Designing a minibinder against a DUF4258 domain protein

A phenylalanine on one of the target's helices sits in the middle of this site, ringed by side chains of the starting 86-residue minibinder. The target is a DUF4258 domain-containing protein from Chloroflexota. Every structure and outcome here is a computer prediction, untested by experiment.

Target sequence: MGKVISFDESGKFDIYTLRTDVASGKRPLRVTSHAQVEAFKDGLLLADLHYVFEYGEVIEVYPDDQRGLLYSMLPEHNLPAHIVVEDTPREGIIVTAYIPDKGQWTANVRRKGSKGKKR

Starting binder: MARRRREEELLELRIDAEGLLAYILALQAFVSGRSGSESAREYRRELRKAQRKYKKDFDRLFDFMEENGFEDFEEQADFLRRLLRR

The two are predicted to dock like this:
């Protein structure tokens, strides 16, 4: 995990296969308690997390953890949301969720420098 | 029973009754709200307002639920609804 890469096309995180499996019932999609707490604190609904999973754009990939960061504007106006999804053989997992902070993100998609905040 | 012990521990936190009710309503909105609906905007606004007004109670409830191994908010809501029926 030395270098942050915004778009990794190596095949270590395949959101399309995961979405297909979840939609068909082949793999469940689980939301961790941590993700629910962070979403709740930010005013996101549980349904918002599912929306970002289904329609969001992958904006970063973390291949060592089989995780990707997804972004979407929510449908009801100008509310951006991020989720981190882990891809496992048996399930998809939303491991965190939040409204991106303008102090840490440009245009909701471009990470600024590290400042020690982790979400 | 583990449930009865959790109830006794919650009562010892001295949560304000209005704060507890606001938390339960916020949980219900979180799990039941639909993305993209007009009611979702209203629920988010009311959720944020309640979290600010009852911040101390919400923080205590968050810590309590984490310490007691609740896995998700539906489980929390079920627990709290049963407590209110007593």
């Amino acid at each position: 995990m030395g270098k942050v890469i915004s778009f990794d096309e190596s095949g270590k995180f395949d959101i399309y296969t995961l979405r297909t499996d979840v939609a068909s019932g082949k793999r469940p999609l689980r939301v961790t308690s941590h993700a629910q707490v962070e979403a709740f604190k930010d005013g996101l609904l549980l349904a918002d997390l599912h929306y970002v999973f289904e329609y969001g754009e992958v904006i970063e990939v973390y291949p060592d953890d089989q995780r990707g960061l997804l972004y979407s504007m929510l449908p009801e106006h100008n509310l951006p949301a991020h989720i981190v999804v882990e891809d496992t053989p048996r399930e998809g997992i939303i491991v965190t969720a939040y409204i991106p902070d303008k102090g840490q993100w440009t245009a909701n998609v471009r990470r600024k420098g590290s400042k020690g905040k982790k979400r | 029973m583990a449930r009865r012990r959790r109830e006794e521990e919650l009562l010892e936190l001295r949560i304000d009754a209005e704060g507890l009710l606001a938390y339960i309503l916020a949980l219900q909105a979180f799990v039941s709200g639909r993305s993209g609906s007009e009611s979702a905007r209203e629920y988010r606004r009311e959720l944020r307002k309640a979290q600010r007004k009852y911040k101390k109670d919400f923080d205590r409830l968050f810590d309590f639920m984490e310490e007691n191994g609740f896995e998700d908010f539906e489980e929390q809501a079920d627990f709290l609804r049963r407590l209110l029926r007593r």

That phenylalanine is the target's F40, and its helix leads into a loop carrying G43, L44 and L45. Each trial makes one or more swaps in the binder and is compared with the incumbent, the best design so far.

Q: The binder's L47, in helix 2, rests against the target's F40. What does L47N do?

A: It ranks far better and becomes the incumbent. N47 still touches F40 and now hydrogen-bonds to its backbone, while the binder's Y43 and Q51 gain bonds to the backbone of target L44 and K41. A small amide seems to suit this stretch of accessible backbone, even though binder F73 loses contacts.

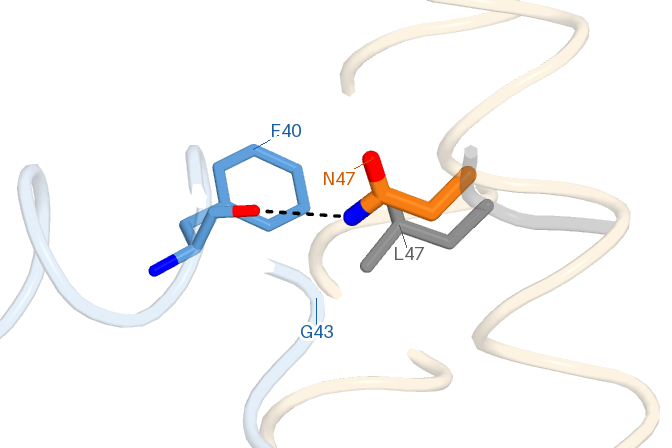
L47N beside target F40 and G43, with the old side chain gray, the new one orange and the target's residues blue. Here and below, any dashes link polar atoms that lie close in one sampled model; some don't hold up in repeat predictions, and the text doesn't count them.

Q: Binder E66, in helix 3, hydrogen-bonds to target H34 but lies near the like-charged E38, and loop residue D72 has no lasting contact. How does E66R/D72N fare?

A: The pair ranks better and is kept. N72 grazes target Q36, binder M65 meets S33, and binder F73 regains contacts with Q36 and V37. Removing acids near E38 may help, but R66 has its own like-charged neighbour in target K41, and neither swap can be credited alone.

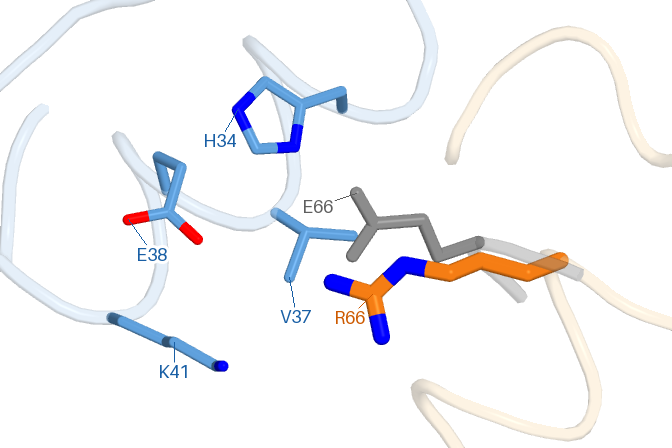
E66R with target H34, V37, E38 and K41.

Q: Binder N47 bonds to the backbone of target F40. What happens with N47Q, the same amide on a longer arm?

A: The design ranks far worse, and no reliable binding pose emerges. The extra carbon probably puts the amide out of register with the backbone.

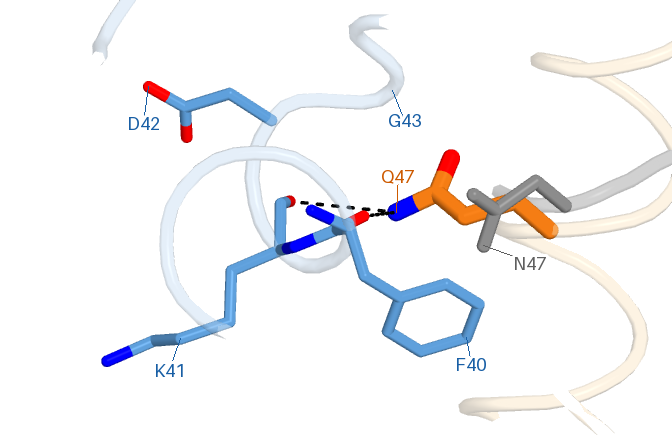
N47Q near target F40, K41, D42 and G43.

Q: The binder's loop residue R34 brushes target L45 and A47. Its Y43, in helix 2, lies against target F40, G43, L44 and L45 and bonds to the L44 backbone. What about R34P/Y43F?

A: This ranks far worse. P34 makes the same faint contacts, but F43 has no steady hold, and binder N47 loses its backbone bond. The missing hydroxyl is a likely cause, though proline may also distort the loop.

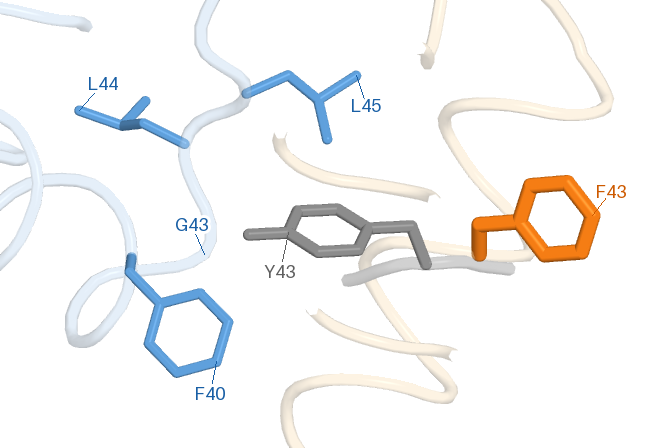
Y43F with target F40, G43, L44 and L45.

Q: Binder Y23, in helix 1, only skims target F40. F73, in helix 4, covers target Q36, V37 and F40 and bonds to Q36 through the main chain. Where does Y23F/F73L land?

A: It ranks better and takes over as incumbent. F23 settles against F40, L73 keeps the old contacts, and binder E74 gains a main-chain bond to Q36 and contact with target L46. Binder L27, Y43 and N47 no longer pack against F40. The two swaps together may fit this nonpolar patch more snugly.

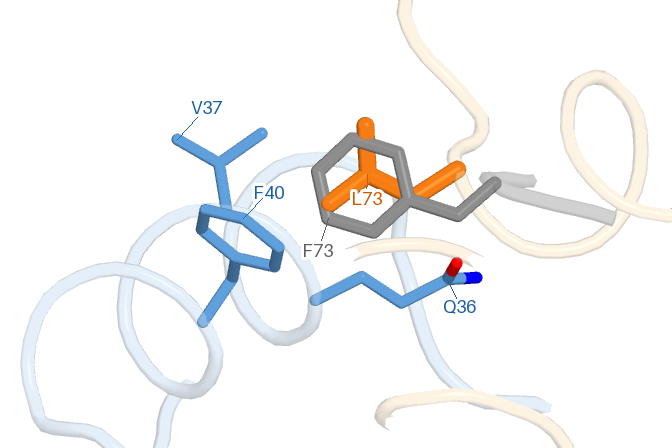
F73L with target Q36, V37 and F40.

Q: G33, in the loop after the binder's first helix, lies just within reach of target L45 and A47. Is there room for G33M?

A: The variant ranks far worse, with no trustworthy pose. The loop may need glycine's flexibility, or may lack space for a side chain.

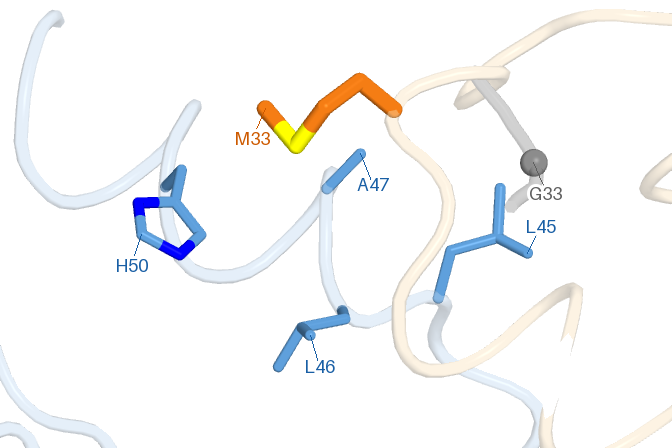
G33M, overlaid on the incumbent's pose, with target L45, L46, A47 and H50.

Q: Binder R44, in helix 2, forms a salt bridge with target D48, bonds to the G43 backbone and leans on L79. What comes of R44Y?

A: A far worse ranking follows, and the pose shifts. Y44 lies against target F40, G43, L44 and L45, while binder F30 loses A39, F40 and L44. Ring packing and a new salt bridge from binder D59 to target K41 apparently cannot replace arginine's polar anchoring.

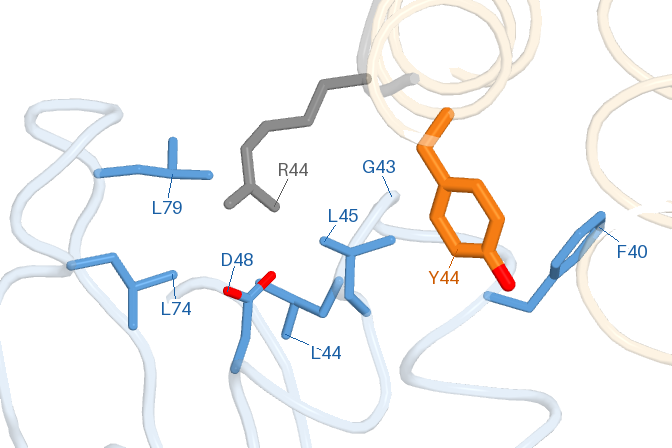
R44Y with target F40, G43, L44, L45, D48, L74 and L79.

Q: Binder Q51, in helix 2, hydrogen-bonds to the backbone of target F40 and K41 and rests on K41. How does Q51Y compare?

A: It ranks far worse. Y51 still touches K41 but makes neither bond, and binder Y43 lets go of target L44. These backbone bonds seem to support one another.

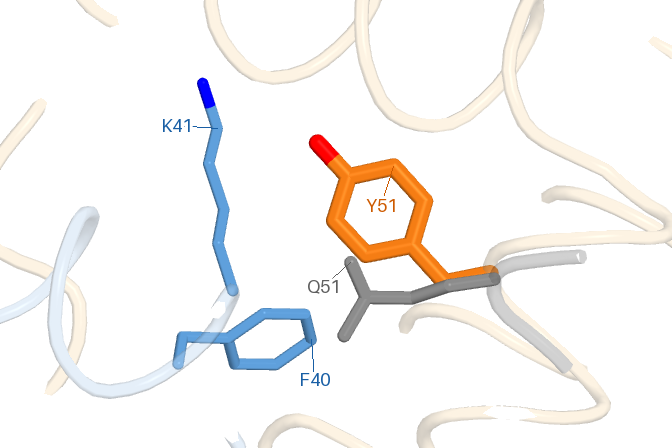
Q51Y with target F40 and K41.

Q: Binder N47 holds the backbone of target F40, and loop residue E71 scarcely reaches target S33 and V37. What does N47Y/E71L bring?

A: The pair ranks far worse. Y47 keeps the bond and spreads over target F40, K41 and G43, and L71 meets V37. Yet binder Y43 and Q51 lose their bonds to L44 and F40, so the large ring may be displacing its neighbours.

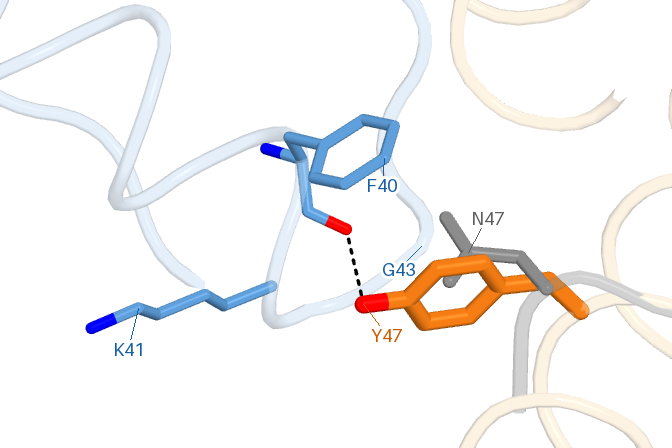
N47Y with target F40, K41 and G43.

Q: Binder Y43 bonds to the backbone of target L44, and Q51 to that of F40 and K41. What if Y43F/Q51L makes both nonpolar?

A: The result ranks far worse and yields no dependable pose. Neither new side chain can form a hydrogen bond, a plausible explanation, though their effects cannot be separated.

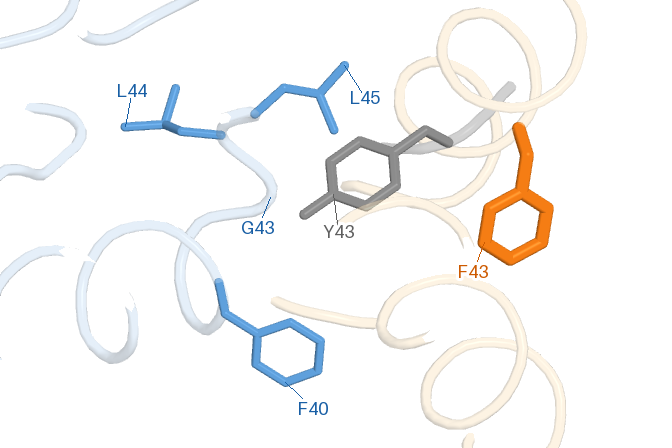
Y43F, from the Y43F/Q51L pair, with target F40, G43, L44 and L45.

Q: Binder V31, in helix 1, grazes target L46, while R44 ties down target G43 and D48. How do the two rings of V31Y/R44F do?

A: Together they rank far worse. Y31 bonds to target Q36 and covers L46, and F44 lies on F40, G43 and L45. The bridge to D48 is gone, however, and binder S35 stops packing against A47 and D48. As with R44Y, losing arginine is the likely cost.

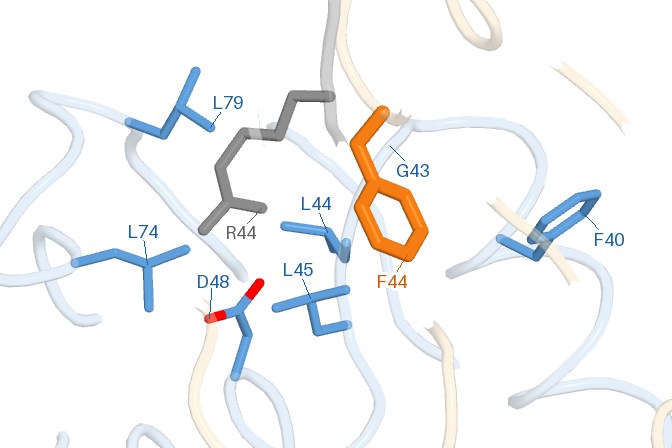
R44F with target F40, G43, L44, L45, D48, L74 and L79.

Q: Binder Q51 grips the backbone of target F40 and K41, and E71 sits loosely by target S33 and V37. What does changing their charges with Q51E/E71K do?

A: It ranks far worse. E51 finds no stable partner despite the nearby target K41, K71 only brushes S33, and binder Y43 and E74 lose hydrogen bonds. Glutamate matches glutamine in shape but cannot donate to backbone carbonyls, which may explain the drop.

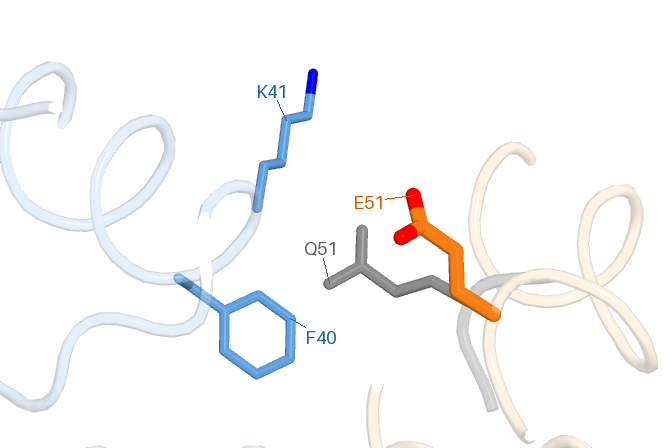
Q51E with target F40 and K41.

Q: Histidine can also donate a hydrogen bond, as binder N47 presumably does to the backbone of target F40. Can N47H stand in?

A: The swap ranks worse. H47 makes the bond and touches F40, but binder Y43 and Q51 lose their bonds to L44 and F40, just as with tyrosine here. Asparagine seems small enough to bond without disturbing them.

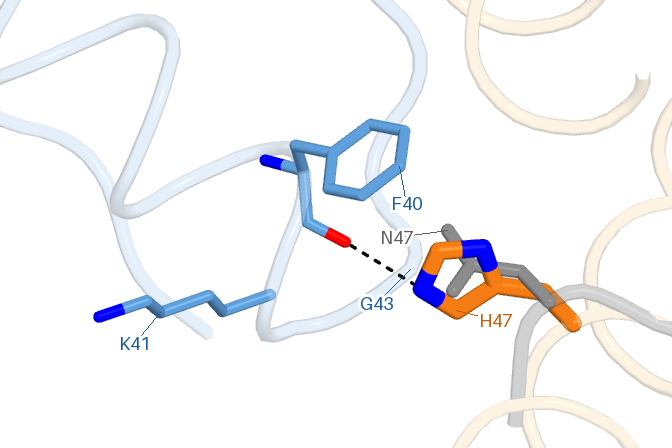
N47H with target F40, K41 and G43.

Q: Binder L27, in helix 1, skims target F40. Loop residue S35 sits against target A47 and D48 and hydrogen-bonds to D48. What follows from L27I/S35K?

A: This variant ranks far worse. I27 reaches F40, while K35 moves to target Y51. Binder R44 loses its salt bridge, N47 its backbone bond and F23 its contact with F40. Lysine may be too long for serine's place beside D48, although L27I could contribute.

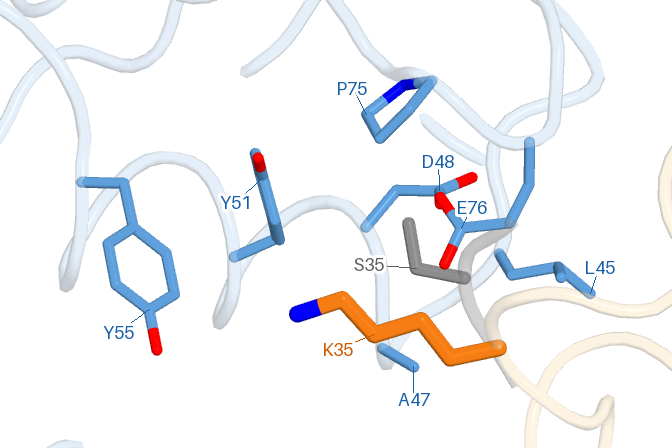
S35K with target L45, A47, D48, Y51, Y55, P75 and E76.

Q: Binder G33 lightly touches target L45 and A47, and E71 lightly touches target S33 and V37. How does G33P/E71F turn out?

A: Far worse is where it ranks. F71 gains packing on S33 and V37, but P33 only grazes A47, and binder Y43 comes away from G43 and L44. A stiffened loop is one possible cause.

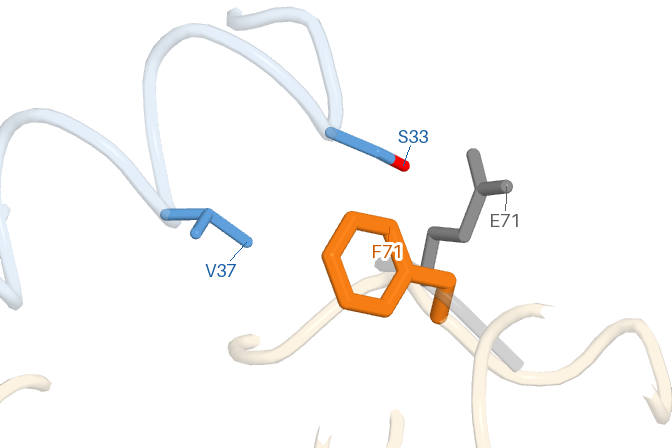
E71F with target S33 and V37.

Q: Binder L27 is at the edge of target F40, and L73 covers Q36, V37 and F40. What is the effect of L27M/L73H?

A: The design ranks worse. M27 packs against F40, but H73 keeps no steady contact, and binder E74 loses target Q36 and L46. Since both phenylalanine and leucine hold this patch, histidine is probably too polar for it.

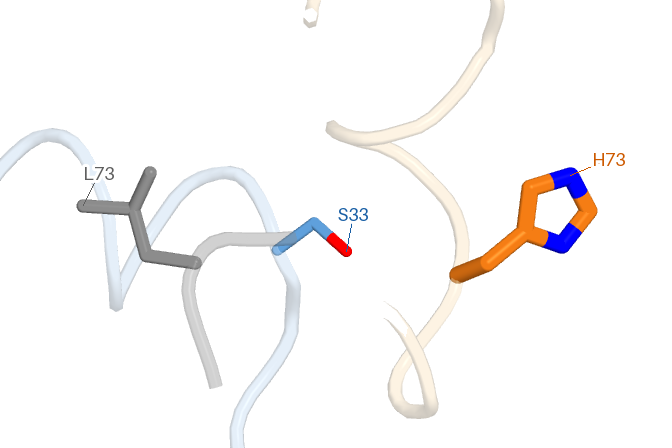
L73H near target S33, with the earlier binder overlaid on the new pose.

Q: Binder F30, in helix 1, nestles among target Q36, A39, F40, L44, L45 and L46, with a main-chain bond to L46. F62, in helix 3, covers target V37, F40 and K41. What about F30L/F62W?

A: These swaps rank far worse. L30 keeps the bond but touches only L45 and L46, W62 loses K41, and binder Y43 slips off G43 and L44. Leucine likely underfills the hollow, though tryptophan's bulk may matter too.

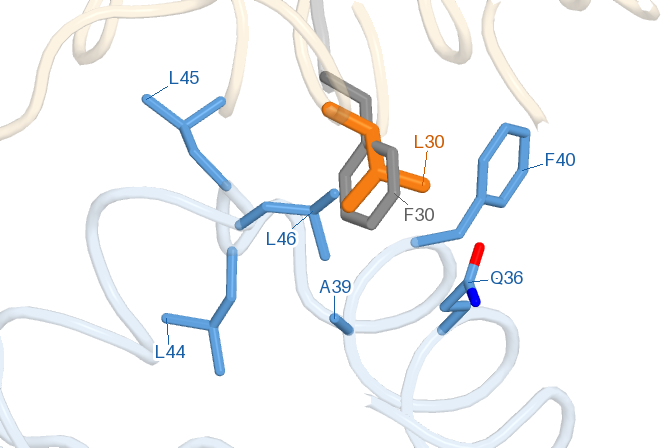
F30L with target Q36, A39, F40, L44, L45 and L46.

Q: Binder Y43 lines the target's G43 to L45 loop, and E74, in helix 4, contacts target Q36 and L46. How does Y43D/E74A perform?

A: It ranks far worse. D43 hardly reaches L45, A74 loses its hold, and binder R44 and Q51 drop their bonds to G43 and K41. Both replacements are probably too short to reach their partners.

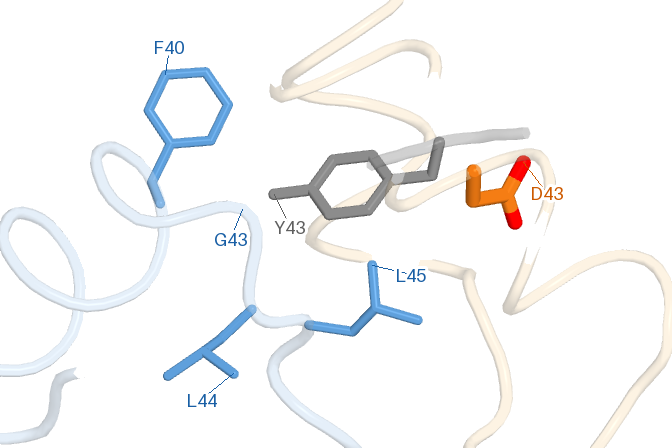
Y43D with target F40, G43, L44 and L45.

Q: Binder G33 skirts target L45 and A47, and S35 bonds to target D48. What does G33S/S35D change?

A: The pair ranks far worse. S33 stays in faint contact, while D35 leaves D48 for a bond to target H77, close to the like-charged E76. Binder R44 and N47 lose their backbone bonds. An acid seems ill suited to this acidic corner, and the loss of glycine may add to the harm.

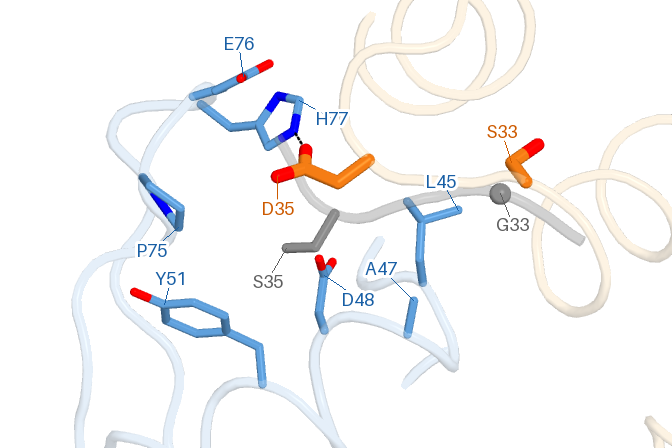
S35D and G33S with target L45, A47, D48, Y51, P75, E76 and H77.

The best design overall carries L47N, E66R/D72N and Y23F/F73L. It ranks far better than the start, and its interface is predicted with confidence.

Final binder: MARRRREEELLELRIDAEGLLAFILALQAFVSGRSGSESAREYRRENRKAQRKYKKDFDRLFDFMRENGFENLEEQADFLRRLLRR

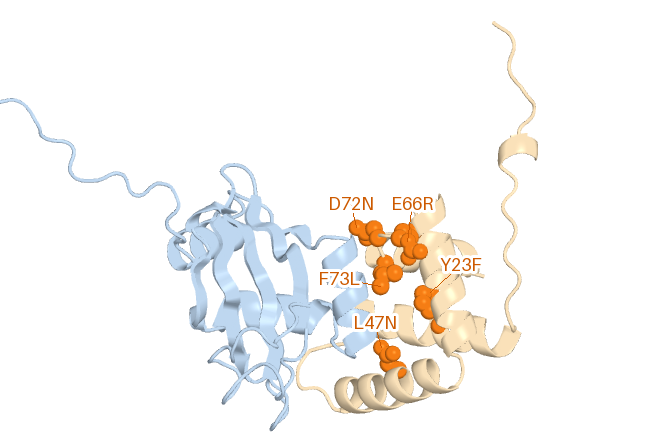
The final complex, target pale blue and binder pale orange, with side chains that differ from the start shown as orange spheres.

The predictions favor a nonpolar collar around the target's F40, made of binder F23, A26, F30, F58, F62 and L73, with the ring of F30 filling the hollow between target A39, F40 and L44. Beside it they favor precisely sized hydrogen bonders along helix 2: tyrosine at 43, arginine at 44, asparagine at 47 and glutamine at 51, all reaching the target's backbone from F40 to L44. At the edges, binder R44 and the small S35 hold target D48, glycine suits position 33, and binder residues 72 to 74 bond to target Q36.

The predictions disfavor rings at binder positions 44, 47 and 51, a longer amide at 47 and a bulky side chain at 33. Less certainly, since these swaps come in pairs, they argue against losing the hydroxyl at 43, a charge at 35 or 51, a smaller residue at 30 and a polar one at 73. In these models, extra packing does not make up for breaking the hydrogen bonds to the target's backbone.